The target is PncC, a nicotinamide-nucleotide amidohydrolase from Planctomycetota, or possibly one domain of it. The site combines an exposed beta strand, the turn leading into it and two neighbouring helices. The binder is an 82-residue minibinder. Nothing here is measured: every structure and every outcome is a prediction.

Target sequence: MIPLAQRVADRLTEQQTKIVFAESCTAGLVAATLASIPGISRWLCGSVVTYRESMKRVWLGVDEADLLRFTAVSPPVTEQMAAGVLGKTGDADLAAAITGHLGPDAPPELDGIVFVSIARRRSDGSLEIETSRHQLKTATRTDRQREAVDCLLADLLKRL

Starting binder sequence: NVSIIVDVTAEGVVIKTRLAPGMKYTFIDPEDYVRIYAIIDANVAGADPDLLARGKRSRLRIDLVDGRLTHSTSLSDADDPD

The two are predicted to dock like this:
Amino acid sequence: MIPLAQRVADRLTEQQTKIVFAESCTAGLVAATLASIPGISRWLCGSVVTYRESMKRVWLGVDEADLLRFTAVSPPVTEQMAAGVLGKTGDADLAAAITGHLGPDAPPELDGIVFVSIARRRSDGSLEIETSRHQLKTATRTDRQREAVDCLLADLLKRL
Amino acid sequence: NVSIIVDVTAEGVVIKTRLAPGMKYTFIDPEDYVRIYAIIDANVAGADPDLLARGKRSRLRIDLVDGRLTHSTSLSDADDPD
Repeated sequence: MIPLAQRVADRLTEQQTKIVFAESCTAGLVAATLASIPGISRWLCGSVVTYRESMKRVWLGVDEADLLRFTAVSPPVTEQMAAGVLGKTGDADLAAAITGHLGPDAPPELDGIVFVSIARRRSDGSLEIETSRHQLKTATRTDRQREAVDCLLADLLKRL
Repeated sequence: NVSIIVDVTAEGVVIKTRLAPGMKYTFIDPEDYVRIYAIIDANVAGADPDLLARGKRSRLRIDLVDGRLTHSTSLSDADDPD
């Protein structure tokens, strides 16, 4: 079984796709996981770690009213993170963003919930964003953080 | 213009958003987002789990054009293209 990150890197290479990330709960671990793979520098543009809610607004232009109404762990905020980082990275073909509650003190209905948004610009100039919701199956915060990275990488494989 | 497709299958919920050329995602009015996500939440809650388990897909389409929001729901096989 080829590791998930290697499979993503292989698909980026096959498709000649440059990717940029916007990370919250994973705190840069998505980019770090991919960075371990030789040759990834041709495809990995970078990652913006918007750990605090204010950085989502300041760095990526996430709407403050949406942060208040939907909170950070939500489809609208995650979609705006992906769109924002893509818009700021002229070289990127694709962006992926992730938010999530890793616990243990998360709201009960959101405990272990992760949103992944993948954004790309189509040839006609339209912007398409696909957002998926995941329930993390592991229990500890450290295991959940790794599982969240894997959710994003798996979603990427479906789009690559 | 904004077009949103929400697919509910046995595998979960996927939201696909398309913004017209030149439109930035951050220009969607927050009040429109509230209306949109209320519609999405109701559609997800109303999806029949027995039909999903049999390989059906519930598809919600939402269009926001010049401030006017319309939506509809359809049922099809989960792997059926548009």

The binder's second strand pairs with the target's strand through backbone hydrogen bonds, while a loop and the binder's first helix lie against the target's helices. Each edit is made to the working design, meaning the best one so far.

## Design 1: P21T

With P21T, the binder is predicted to hold more loosely than the starting design. P21, in the loop after the second strand, rests against target D124, G125 and S126. Threonine keeps the G125 contact and hydrogen-bonds to the backbone of the other two. Those bonds apparently do not make up for proline's fit or rigidity, so P21 stays.

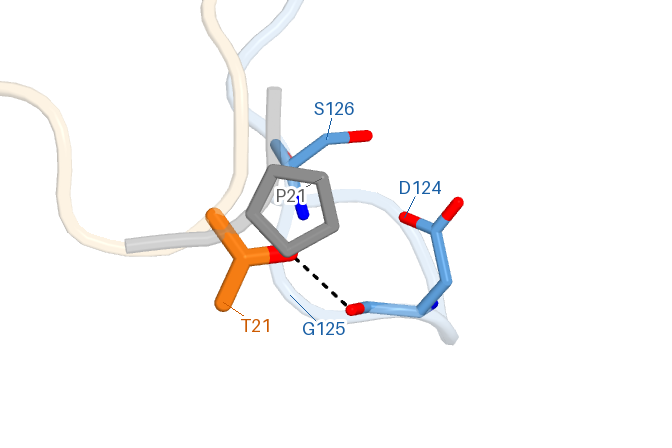
P21T beside target D124, G125 and S126, with the old side chain gray, the new one orange and target residues blue. Each close-up shows one of several predicted models, with close polar atoms joined by dashes; only those that persist from model to model count as bonds in the text.

## Design 2: L19D

Carrying L19D, the modelled complex appears far less stable than the working design. L19, on the second strand, meets target L127 through both a backbone hydrogen bond and side-chain packing. The variant cannot be placed reliably on the target, perhaps because a charged group is costly to bury against a leucine.

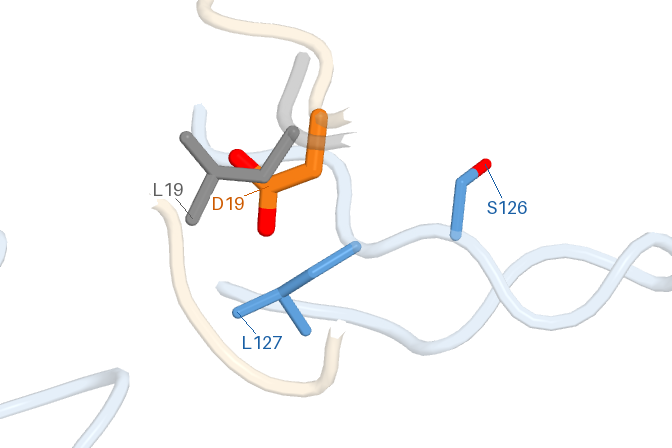
L19D with target S126 and L127.

## Design 3: I15V

In simulations, the I15V variant binds far less favorably than the working design. On the same strand, I15 leans on target P75 and pairs its backbone with T131. With valine, no dependable binding arrangement emerges. Both residues suit a strand, so the likelier problem is reach: one carbon fewer may leave a gap at P75.

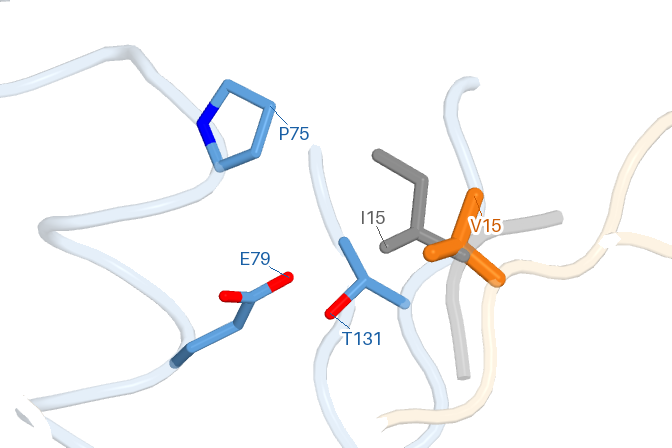
I15V with target P75, E79 and T131.

## Design 4: V14A

V14A is expected to give a looser binder than the working design. The strand residue V14 lies against target E130, whereas alanine only grazes T131. Binder K16 gains a salt bridge to E130, but this seems not to offset the loss of valine's bulk or its preference for strands.

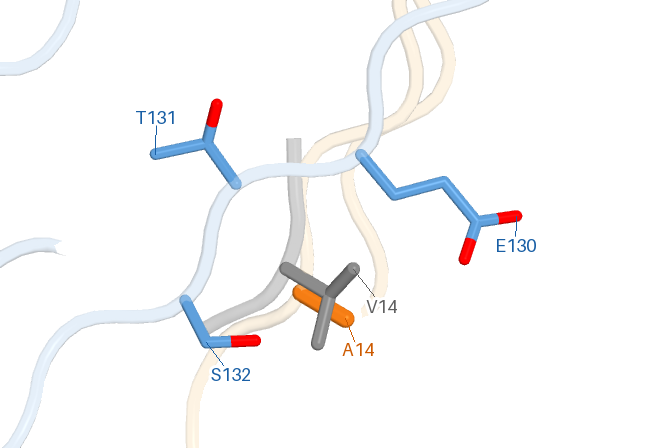
V14A with target E130, T131 and S132.

## Design 5: S58A

With S58A, the computed complex appears more stable than the working design, and the edit is carried forward. Position 58 lies on the binder's third strand, where neither serine nor alanine keeps in contact with the target. Elsewhere, binder V14 loses its packing against target E130. The contacts do not explain the gain, which might come from within the binder's own fold.

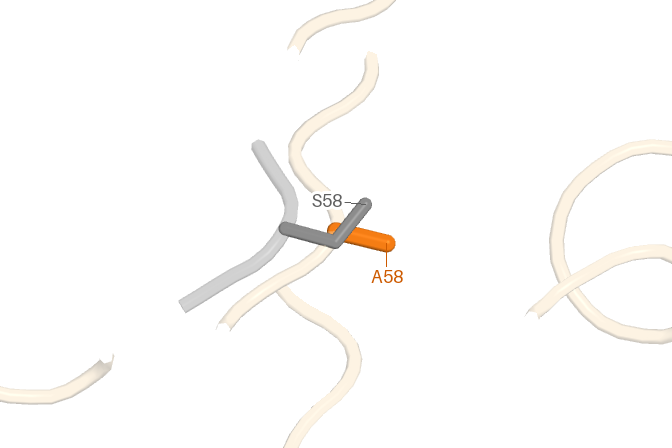
S58A, with no target residue near enough to draw.

## Design 6: G22N

The G22N variant is modelled as binding far less favorably than the working design, which now includes A58. G22, in the binder's loop, only brushes target G125, and asparagine makes no lasting contact. So small a difference hardly explains the result. Glycine can adopt backbone angles that strain other residues, and the loop may depend on that.

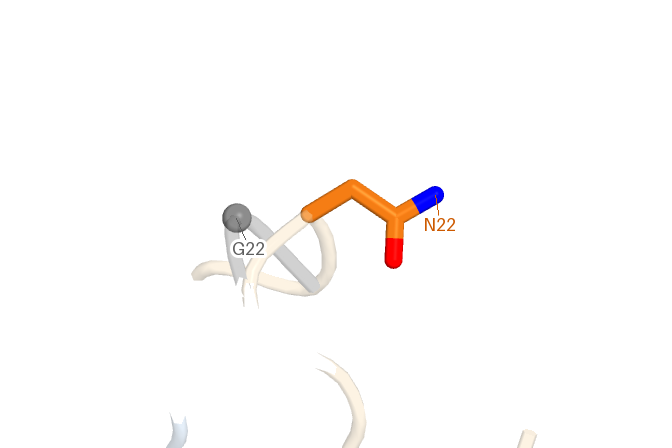
G22N, with no target residue near enough to draw.

## Design 7: L19G

L19G makes the predicted grip far looser than the working design's. It removes the side chain that lies against target L127, and the variant finds no convincing placement. Glycine could in principle keep the backbone hydrogen bond, but it offers little to pack and makes strands flexible. Together with L19D, this suggests a need for a sizeable nonpolar, strand-forming residue.

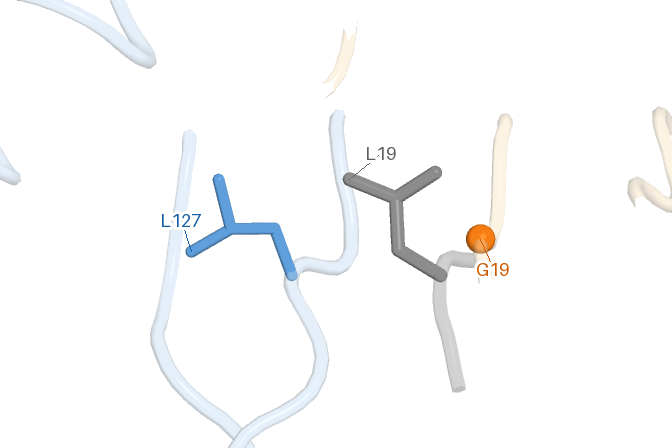
L19G with target L127.

## Design 8: P21H

Carrying P21H, the modelled complex looks less stable than the working design. Proline sits against target G125 and S126, while histidine keeps no steady hold on the target. Two different replacements have now fared worse, which suggests that proline's compact ring shapes the loop to fit the target's turn.

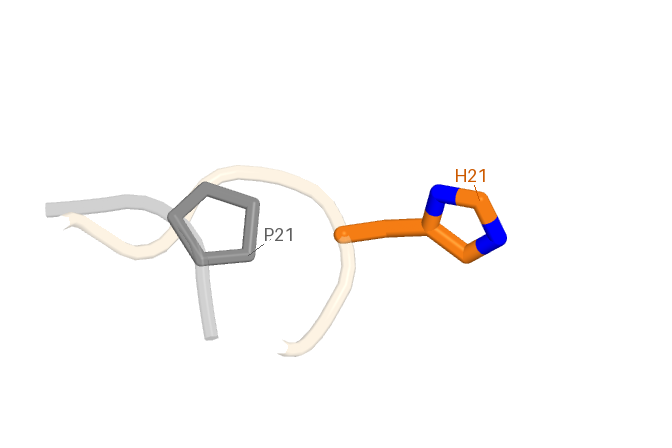
P21H, with the old binder laid onto the new pose and no target residue near enough to draw.

## Design 9: R18Y

In simulations, R18Y binds far less favorably than the working design. R18, on the second strand, forms a salt bridge with target D124 and a hydrogen bond to S126, although it also lies against the positive R122. Tyrosine trades these for packing on target E128, and binder E31 gains a salt bridge to target R69. Arginine's polar contacts seem to be worth much more than relief from the nearby like charge.

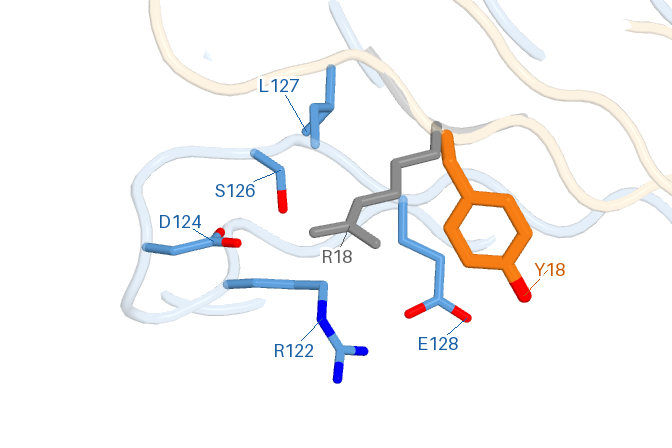
R18Y with target R122, D124, S126, L127 and E128.

## Design 10: V14T

The V14T binder is predicted to be looser than the working design. Both side chains only skim target T131, S132 and R159, so the contacts offer no explanation. Threonine has nearly the shape of valine but is more polar. Since alanine also fares worse, valine's nonpolar bulk may be what counts.

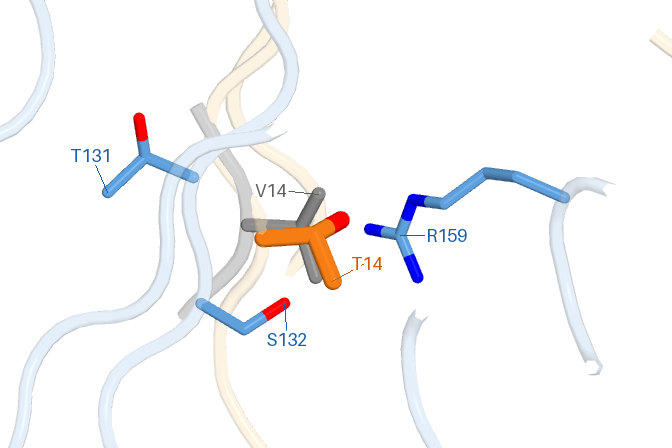
V14T with target T131, S132 and R159.

## Design 11: Y33F

With Y33F, the computed complex appears more stable than the working design, so the edit joins S58A. On the binder's first helix, Y33 touches target D66 and P76 and hydrogen-bonds to the P76 backbone. Phenylalanine lies against target F70 instead. Binder R18 and P30 also gain packing on target E128 and A65, respectively. Dropping the hydroxyl may let the ring and its helix settle more comfortably, even at the price of a hydrogen bond.

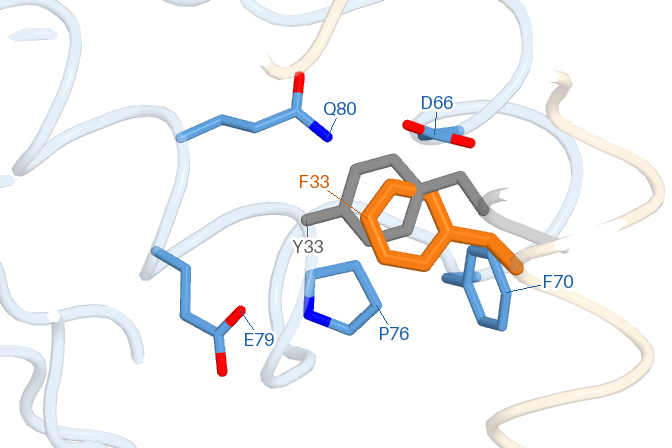
Y33F with target D66, F70, P76, E79 and Q80.

## Design 12: Y25H

The Y25H variant is modelled as binding about as favorably as the working design, and the edit is not kept. The loop residue Y25 hydrogen-bonds to target E79 and covers E79, Q80, A83 and I129. Histidine retains only the packing on E79 and Q80, and binder Y37 loses its own hydrogen bond to E79. A ring against those two helix residues may supply most of what this position contributes.

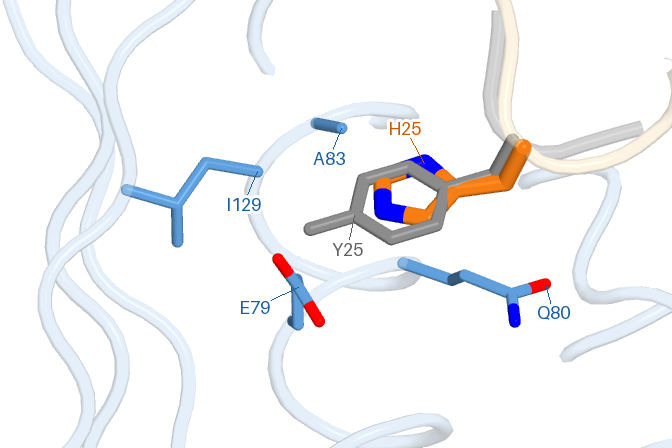
Y25H with target E79, Q80, A83 and I129.

## Design 13: F33R

F33R is predicted to bind far more tightly than the working design and is carried forward. Arginine gives up the contact with target F70, forms salt bridges to D63 and D66, and lies along D66. Its long, positive side chain plausibly suits this acidic pair better than either aromatic ring.

Other contacts shift too. Binder K16 gains packing on target E128 and a salt bridge to E130, R18 loses its packing and salt bridge with E128, and Y25 leaves target A83. The gain may therefore reflect more than the two bridges at position 33.

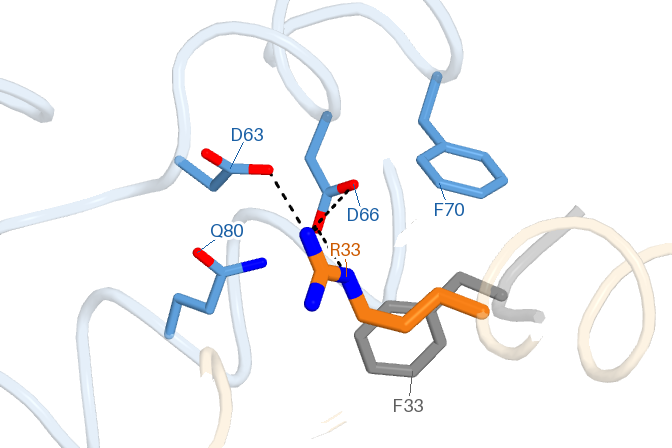
F33R with target D63, D66, F70 and Q80.

## Design 14: I15K

Carrying I15K, the modelled complex appears far less stable than the working design, now Y33R/S58A. Isoleucine fits against target P75 beside its backbone bond to T131, while the lysine variant has no reliable placement. Although the site is rich in acids, this spot probably needs nonpolar bulk, which valine supplies too sparingly and lysine burdens with a charge.

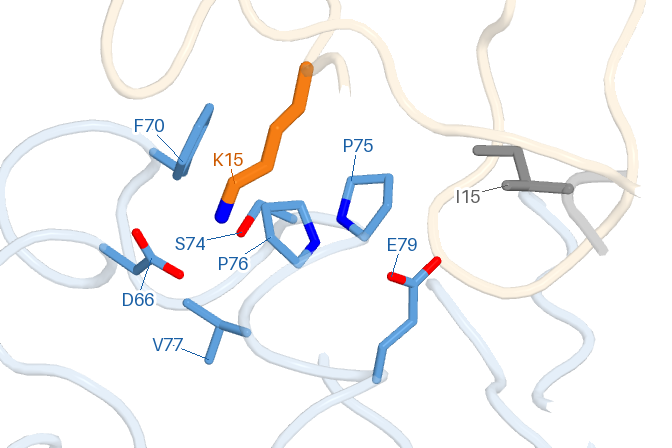
I15K laid onto the earlier design's pose, with target residues including F70, P75, P76 and E79.

## Design 15: T17H

In simulations, T17H binds far less favorably than the working design. T17 sits midway along the paired strand, its backbone hydrogen-bonded to target I129. Histidine yields no trustworthy pose to inspect. Its larger ring may crowd the interface, or the strand may miss threonine's beta branching, which favors an extended backbone.

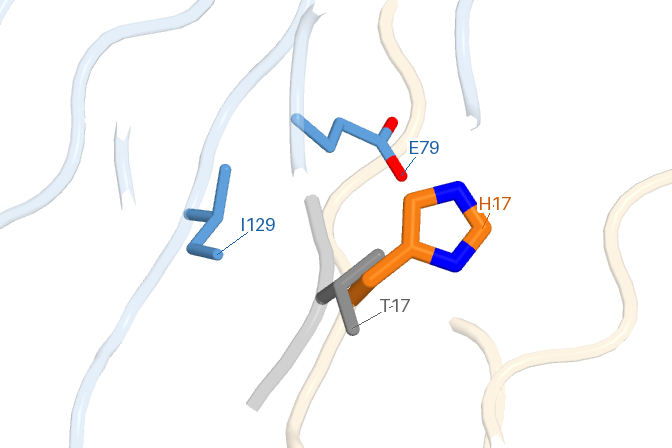
T17H with target E79 and I129.

## Design 16: K16Q

K16Q is expected to leave the binder far looser than the working design. K16 extends from the paired strand across target E128 and E130 and forms a salt bridge with the latter. The glutamine variant cannot be positioned with confidence. Glutamine is long and polar but neutral, so the missing positive charge is the likely cause.

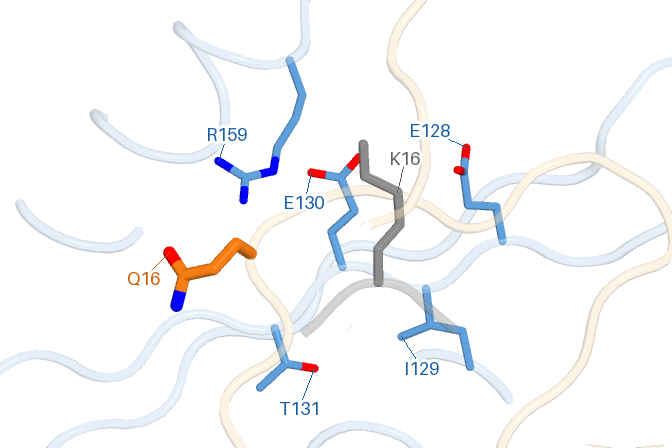
K16Q laid onto the earlier design's pose, with target E128, I129, E130, T131 and R159.

## What the target wants

The best overall is design 13, Y33R/S58A, which is predicted to bind far better than the start and has a confidently modelled interface.

Final binder sequence: NVSIIVDVTAEGVVIKTRLAPGMKYTFIDPEDRVRIYAIIDANVAGADPDLLARGKRARLRIDLVDGRLTHSTSLSDADDPD

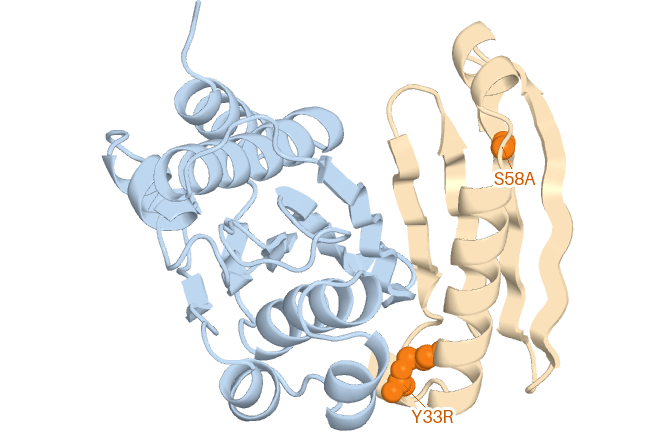
The whole final complex, with the target pale blue, the binder pale orange and the Y33R/S58A side chains as orange spheres.

The predictions favor a binder strand whose I15, T17 and L19 pair with the backbone of target T131, I129 and L127. Positions 15 and 19 do best with substantial nonpolar side chains against target P75 and L127, and position 17 prefers compact threonine to histidine. Every edit tried from 15 through 19 carries a large predicted cost, so avoid shrinking or charging the nonpolar pair, or putting a ring at 17.

Positive charge is favored where it meets a target acid: K16 at E130, R18 at D124, and R33 at D63 and D66. Neutral residues fare worse at all three positions.

In the binder's loop, the models favor keeping P21 and G22, probably for their shape, while position 25 accepts tyrosine or histidine against target E79 and Q80. On the helix, E31 and V34 meet target R69, and Y37 meets F70, P75, P76 and E79, though no edit tests these three. Finally, valine at 14 and alanine at 58 are favored despite little or no contact with the target, perhaps because they support the fold that presents the interface.